# Designing a minibinder against a Pseudonocardiaceae lipoprotein

The target is a lipoprotein from Pseudonocardiaceae, or possibly one domain of it: MAATVALVLAGAPAATAAPESVTKELHIEYGASVFHGTVTFSNRTVTIDGTLHAVGCRFIWGDSYAKSNYLGSGSSKQHCNKNHPIHVPVPADVAGGATLLKVFLDAPGAGQGHTEKWVYRDF

The starting minibinder is: VKKINNIIVPEKGVKDAKEVLKILKKDFKKVKAVYDYSSGALRITLFASEKDLIKVLKKRGYKVEKKSDQKLVVTLPDGKKITFHIIPND

Co-folded model of the target and the binder:
Amino acid sequence: MAATVALVLAGAPAATAAPESVTKELHIEYGASVFHGTVTFSNRTVTIDGTLHAVGCRFIWGDSYAKSNYLGSGSSKQHCNKNHPIHVPVPADVAGGATLLKVFLDAPGAGQGHTEKWVYRDF
Amino acid sequence: VKKINNIIVPEKGVKDAKEVLKILKKDFKKVKAVYDYSSGALRITLFASEKDLIKVLKKRGYKVEKKSDQKLVVTLPDGKKITFHIIPND
Repeated sequence: MAATVALVLAGAPAATAAPESVTKELHIEYGASVFHGTVTFSNRTVTIDGTLHAVGCRFIWGDSYAKSNYLGSGSSKQHCNKNHPIHVPVPADVAGGATLLKVFLDAPGAGQGHTEKWVYRDF
Repeated sequence: VKKINNIIVPEKGVKDAKEVLKILKKDFKKVKAVYDYSSGALRITLFASEKDLIKVLKKRGYKVEKKSDQKLVVTLPDGKKITFHIIPND
């Protein structure tokens, strides 16, 4: 009854498996523009999902890292003066995936500014 | 024909992209580029079609592979590869 399986079942599958993914909340403001959503650290990918409120032309950019090692980049399209759903997959093609995503609420064009947030998988 | 006005080269490719940027400035009239120290990326404004960009790069001896709607991989004559991220309007 108590000896049986309940103890083993509760421990075995969950105790031996790492999480499939880790999701973090993300909020970025750049002037009147706002991004609100999530960053999901998966096996070999980090994904940015949410909504961009663009005042002016804006896009979302991400750079993924394993510790200090750059892995890959991804970007949305740019959206101007609208709210638009965002889905940005960022490559992280190494064993264990990325531990850091640098996310930018960005403006198009050379010399334009942005706001940067660092999202850590483990913190 | 849509014109490209936003290209980003992530930090990994910036050193090799400086050579390519010189060629872009010779072959296109309105090229502006700025290093973004916070991202480590090279940000390029280029007022030309993607087709014209690819044509110029191939003429100059680069190999160009379109990986997706927003990614061009440019292979230099020495075999080094640079990813150009194209940031189009929605």

All structures and outcomes here are computed predictions, and none has been checked by experiment.

1. What does D78S do in a binder loop? It leaves the ranking essentially unchanged, so the starting design remains the reference. Neither Asp78 nor Ser78 keeps steady contact with the target, which probably explains why the charge is dispensable. Elsewhere, binder Glu11 loses its hydrogen bond to target Tyr65 at no evident cost.

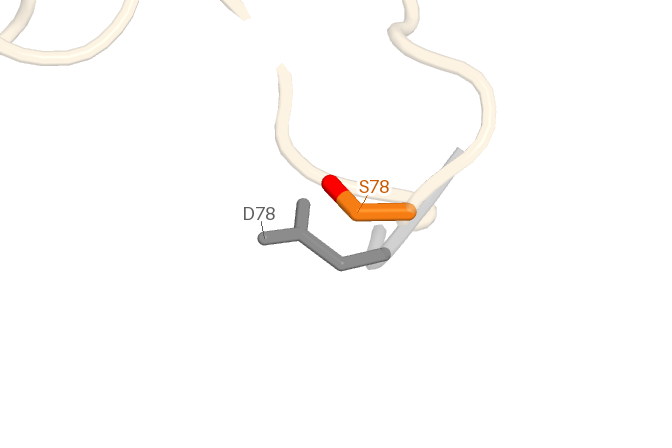
Binder substitution D78S, with the old side chain in gray and the new in orange; target residues, blue in the close-ups, are too distant to appear here. These views use one predicted model apiece and draw its polar contacts as dashes; the discussion ignores those that don't recur across predictions.

2. How does I87W fare in the binder's sixth strand? It scores far below the reference. Ile87 rests against target Phe59 and Trp61, whereas the tryptophan variant cannot be placed on the target with confidence. This aromatic patch may require a close fit that a bulky indole cannot provide.

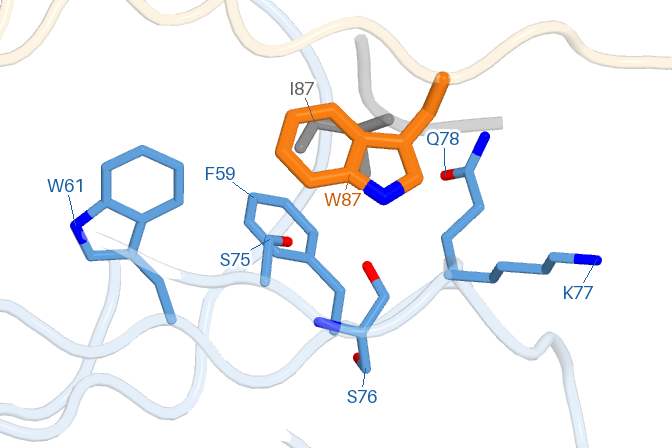
I87W laid onto the earlier design's pose, with target Phe59, Trp61 and Ser75 to Gln78.

3. What about I87L at the same position? Predicted affinity falls steeply, and again no reliable binding arrangement emerges. Leucine matches isoleucine in size and hydrophobicity, so bulk alone cannot explain both results. Isoleucine's branch at the beta carbon suits a strand and may give the shape needed against target Phe59 and Trp61.

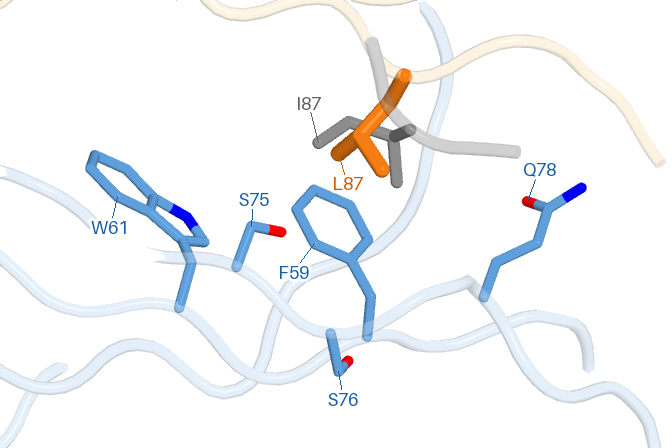
I87L with target Phe59, Trp61, Ser75, Ser76 and Gln78.

4. What follows from S38R in a binder loop? The variant ranks lower. Ser38 only grazes target Phe104, His114 and Glu116, while arginine lies against His114. Binder Glu11 meanwhile loses hold of target Tyr65 and Tyr70, suggesting that the longer side chain gains its contact by disturbing the wider fit.

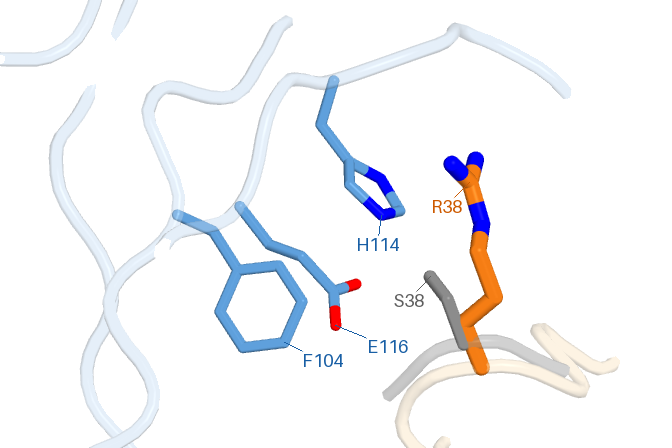
S38R with target Phe104, His114 and Glu116.

5. How does D36E affect the binder's second strand? It is predicted to be severely damaging. Glutamate keeps aspartate's hydrogen bond to target His114 and adds packing there, but its extra methylene brings negative charge near target Asp106, where repulsion is likely. Binder Glu11 also separates from target Tyr65 and Tyr70, and binder Lys12 from Tyr70.

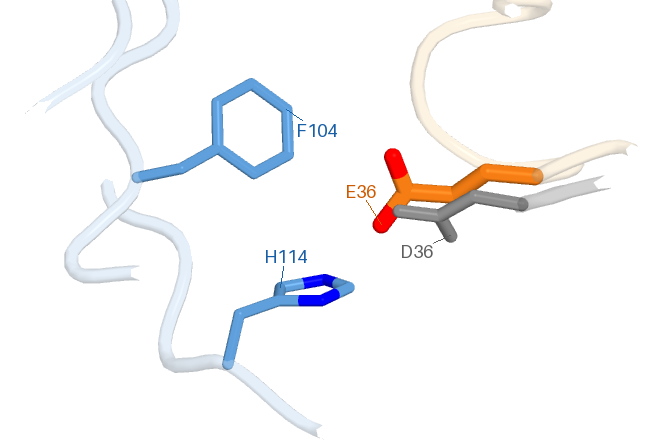
D36E with target Phe104 and His114.

6. Where does K71S, in the binder's fifth strand, leave the design? It comes out behind in the prediction. Lys71 brushes target Ser73 and Pro91, and serine makes no lasting contact. Binder Ser39 gains contact with target Trp61, and binder Arg43 and Gln70 find new backbone partners on the target. However, binder Ile8, Pro10 and Glu11 lose their respective contacts with target Phe59, Trp61 and Tyr65, which may outweigh those gains.

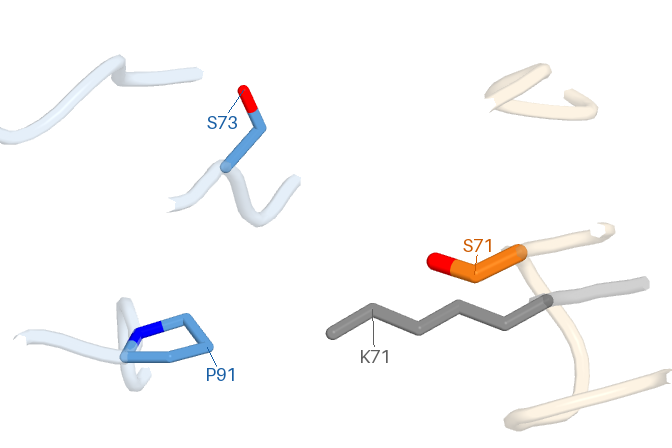
K71S with target Ser73 and Pro91.

7. What happens with K12P, in the loop after the binder's first strand? Predicted affinity rises, and this variant becomes the reference. Both lysine and proline lean on target Tyr70, and binder Asp90 loses a hydrogen bond to target His84, so the contacts do not explain the gain. Proline restricts the backbone and may steady the loop.

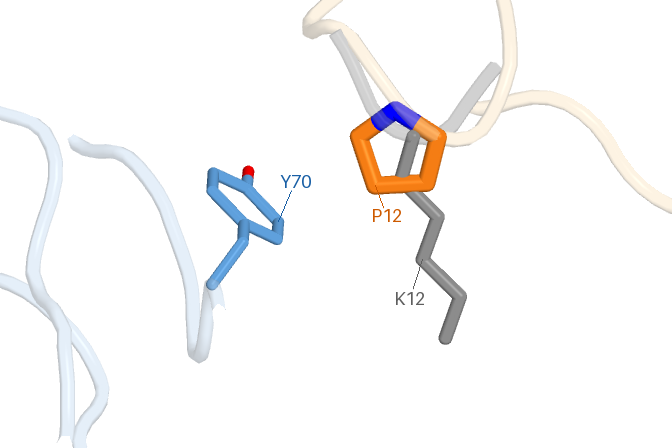
K12P with target Tyr70.

8. How does S38K compare with the new reference? It ranks much lower. Lysine presses against target His114 and Glu116, which serine only skims, but forms no salt bridge with the glutamate. Taken with arginine, this suggests that the binder loop accommodates a small residue better than a long, positive one.

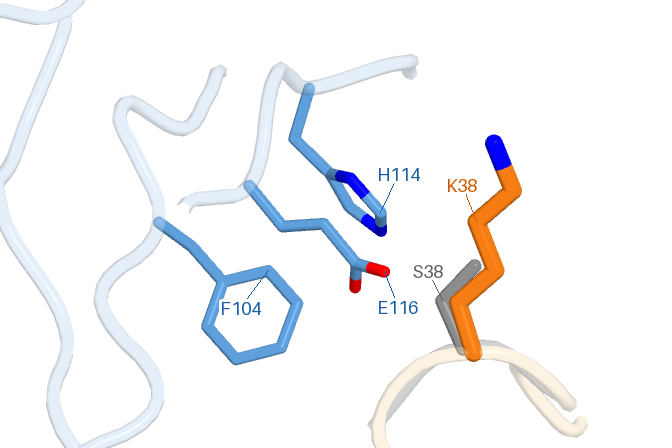
S38K with target Phe104, His114 and Glu116.

9. What is the effect of I8Y in the binder's first strand? It scores below the reference. Tyrosine covers target Phe59 and Trp61 as isoleucine does, and hydrogen bonds appear from the binder's Ile87 backbone to target Gln78 and from binder Asp90 to target His84. These contacts do not account for the decline, although a flat ring may fit the patch less snugly.

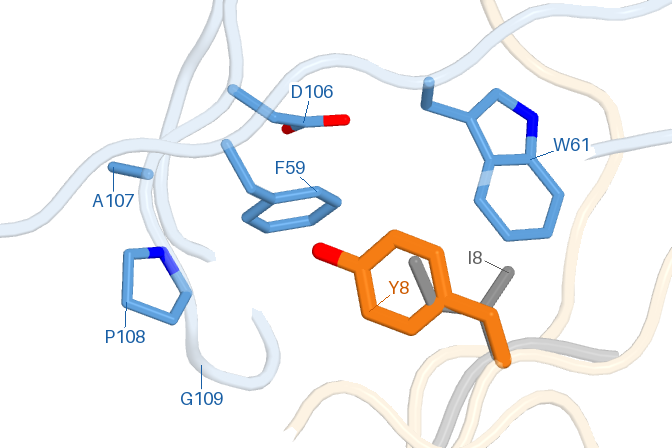
I8Y with target Phe59, Trp61 and Asp106 to Gly109.

10. How does I87L behave now that the binder carries Pro12? It comes out far behind in the prediction. Where Ile87 sits against target Phe59 and Trp61, leucine again leaves the binder's placement uncertain. The repeat supports the inference that this position depends on side-chain shape.

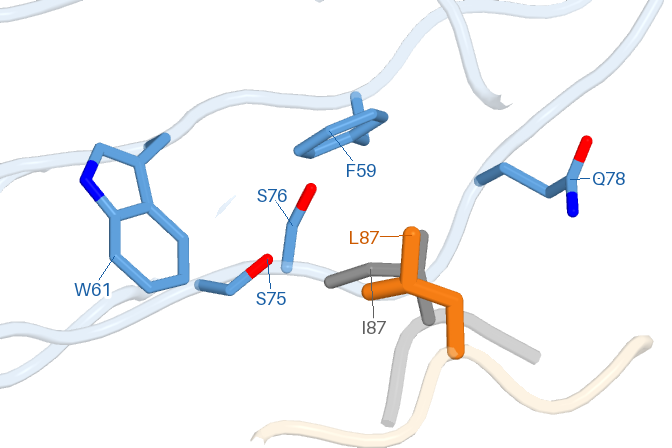
I87L laid onto the earlier design's pose, with target Phe59, Trp61, Ser75, Ser76 and Gln78.

11. What does E11Y do in the loop after the binder's first strand? Predicted affinity falls. In this comparison Glu11 makes only glancing contact with target Tyr65, and tyrosine makes equally faint contact with target Tyr70. The new ring finds no firm seat, and it may forfeit glutamate's intermittent hydrogen bond to Tyr65.

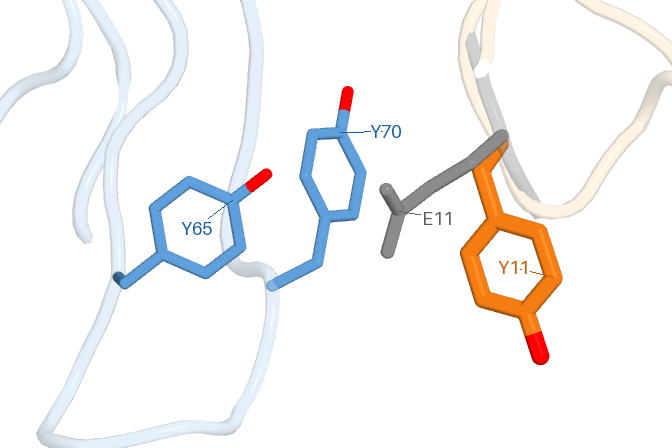
E11Y with target Tyr65 and Tyr70.

12. How does the binder respond to I8T? The substitution is predicted to be highly damaging. Ile8 lies against target Phe59 and Trp61, but with threonine the complex has no dependable arrangement. Threonine keeps the beta branch while being smaller and polar. Together with tyrosine, it suggests that the site needs both the right shape and enough nonpolar surface.

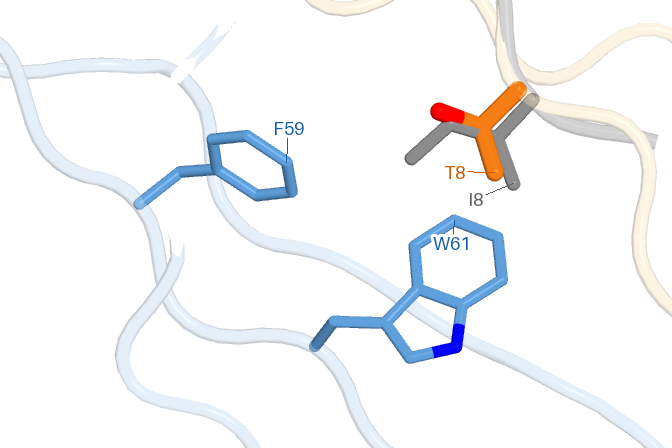
I8T with target Phe59 and Trp61.

13. Where does K32F, in the binder's second strand, place the design? It ranks lower. Lys32 rests against Ala110 in a target loop, while phenylalanine scarcely reaches that residue. A rigid hydrophobic ring may be poorly suited beside this small loop residue, which offers it little surface to cover.

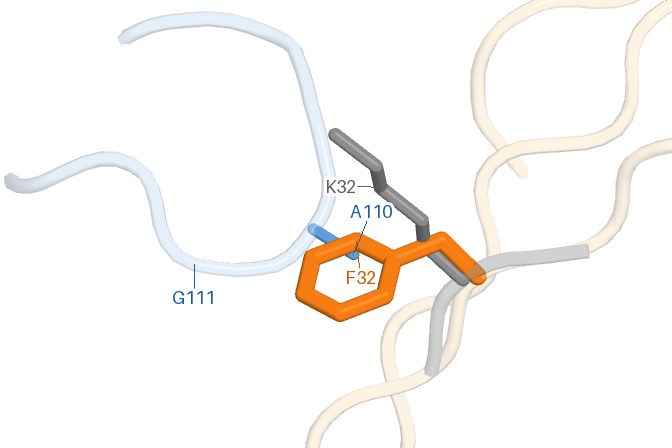
K32F with target Ala110 and Gly111.

14. What comes of A41R in the binder's third strand? It scores above the reference and replaces it, with Pro12 retained. Ala41 has no steady target contact, whereas arginine lies along target Trp61 and Phe104 and forms a salt bridge with target Asp106. Its long chain and positive tip plausibly suit aromatic rings bordering an acid. Binder Arg43 gains hydrogen bonds to the target backbone at Ala107 and Gln112, and the binder's Ile87 backbone gains one to target Gln78. The gain comes despite binder Pro12, Val34 and Asp36 losing their respective contacts with target Tyr70, Gly111 and His114.

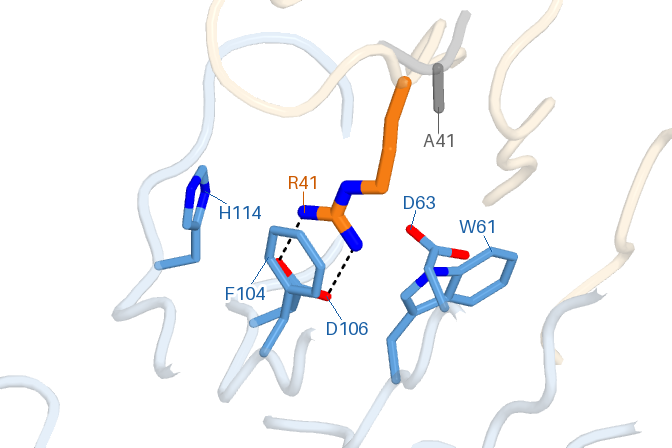
A41R with target Trp61, Asp63, Phe104, Asp106 and His114.

15. How does P10L play out in the binder's first strand? Predicted affinity falls sharply. Pro10 nestles among target Trp61, Tyr70 and Ser73, while leucine reaches only Trp61. The hydrogen bonds from binder Glu11 to target Tyr65 and from binder Ile87 to target Gln78 also disappear. New ones from binder Gln70, Lys71 and Asn89 do not compensate, so proline's compact ring appears important to the fit.

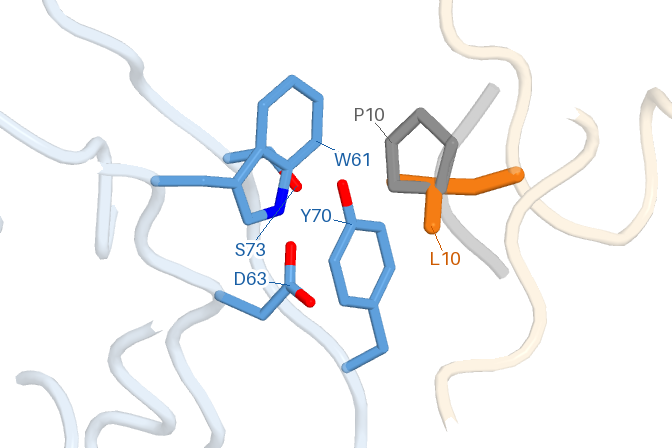
P10L with target Trp61, Asp63, Tyr70 and Ser73.

16. What does P88E change in the binder's C-terminal loop? It is predicted to be tolerated, without displacing the reference. Both residues lie against target Lys77 and bond backbone to backbone with target Gln78, an interaction that needs no particular side chain. Glutamate forms no salt bridge with Lys77. Binder Asn89 takes up a hydrogen bond to Gln78 as binder Ile87 loses one, and binder Lys32 leaves target Ala110.

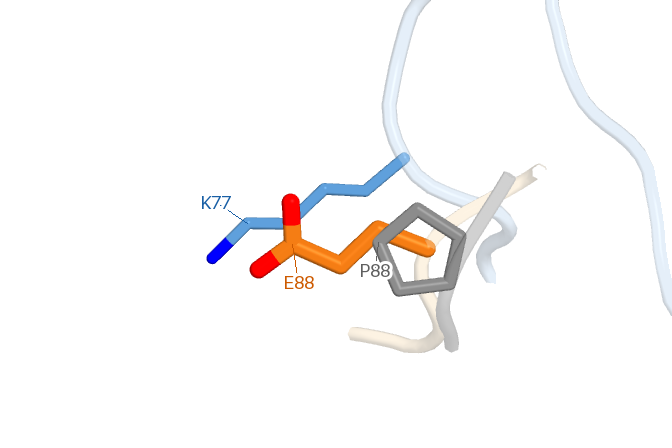
P88E with target Lys77.

17. What about N89I, next along that binder loop? It scores level with the reference, which stays in place. Asn89 lightly touches target Lys77 and Gln78, while isoleucine settles against Gln78 and Cys80. Binder Ile87 gains contact with Lys77, and binder Asp90 switches its hydrogen bond from target His79 to His84. The added packing seems to count for little near the chain's end.

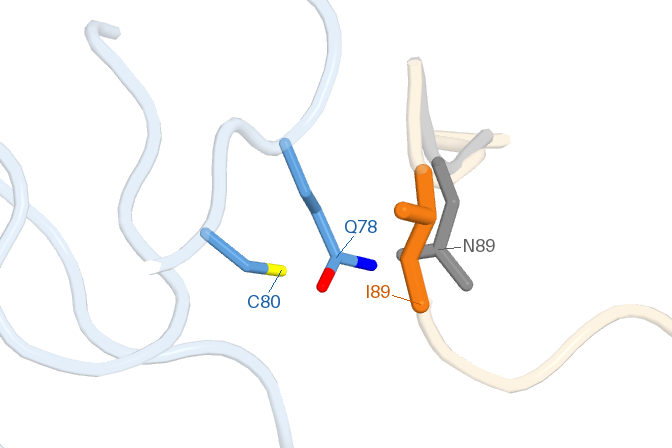
N89I with target Gln78 and Cys80.

18. How does K32Q fare in the binder's second strand? It ranks about the same, and the reference is kept. Glutamine loosens lysine's contact with target Ala110, while binder Arg43 gains a hydrogen bond to the target's Gly109 backbone and binder Asn89 one to target Gln78. Phenylalanine loosens the same contact, so that loss alone is unlikely to explain its penalty. Flexible, polar side chains may simply suit the position better.

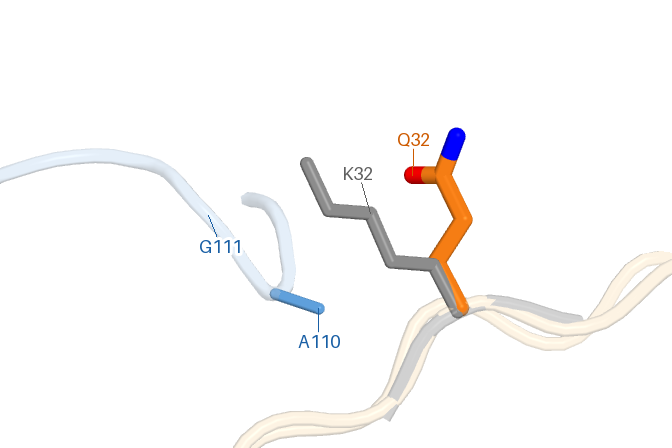
K32Q with target Ala110 and Gly111.

The best design overall carries K12P/A41R, ranks far above the start and has a confidently predicted interface: VKKINNIIVPEPGVKDAKEVLKILKKDFKKVKAVYDYSSGRLRITLFASEKDLIKVLKKRGYKVEKKSDQKLVVTLPDGKKITFHIIPND

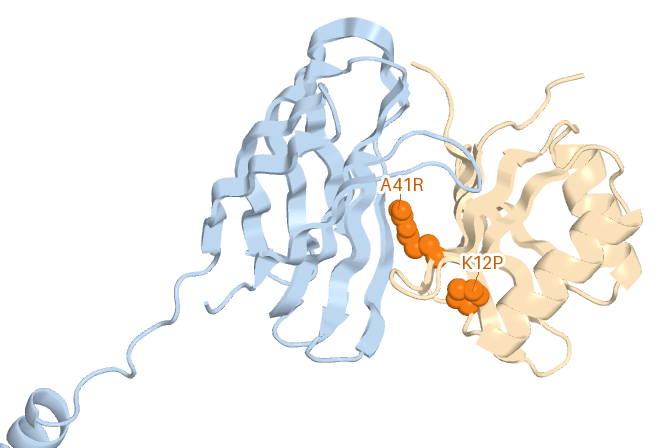
The final complex, with the target pale blue, the binder pale orange and the side chains that differ from the start as orange spheres.

The predictions favor a binder that closely fits the target's aromatic surface. Binder Ile8 and Ile87 cover target Phe59 and Trp61, and Pro10 sits among target Trp61, Tyr70 and Ser73, with binder His85 also against Trp61. Every replacement tried at 8, 10 or 87 ranks lower, so these compact, nonpolar side chains are best kept. Glutamate is preferred to tyrosine at binder position 11, and proline to lysine at 12.

Near target Asp106, the predictions favor positive charge. Binder Arg41 and Arg43 both pair with it, while Arg41 also meets target Trp61 and Phe104. Binder Asn6, Arg43 and Thr45 hydrogen-bond to the backbone of the adjoining target loop. At the binder's C-terminus, backbone hydrogen bonds hold target Gln78, and Asp90 pairs with target Lys82.

Binder positions 78, 88 and 89 accept the substitutions tried, and 32 accepts glutamine. The changes to avoid, by these predictions, are a longer acid at 36, a long positive residue at 38, phenylalanine at 32 and shortening Lys71 to serine.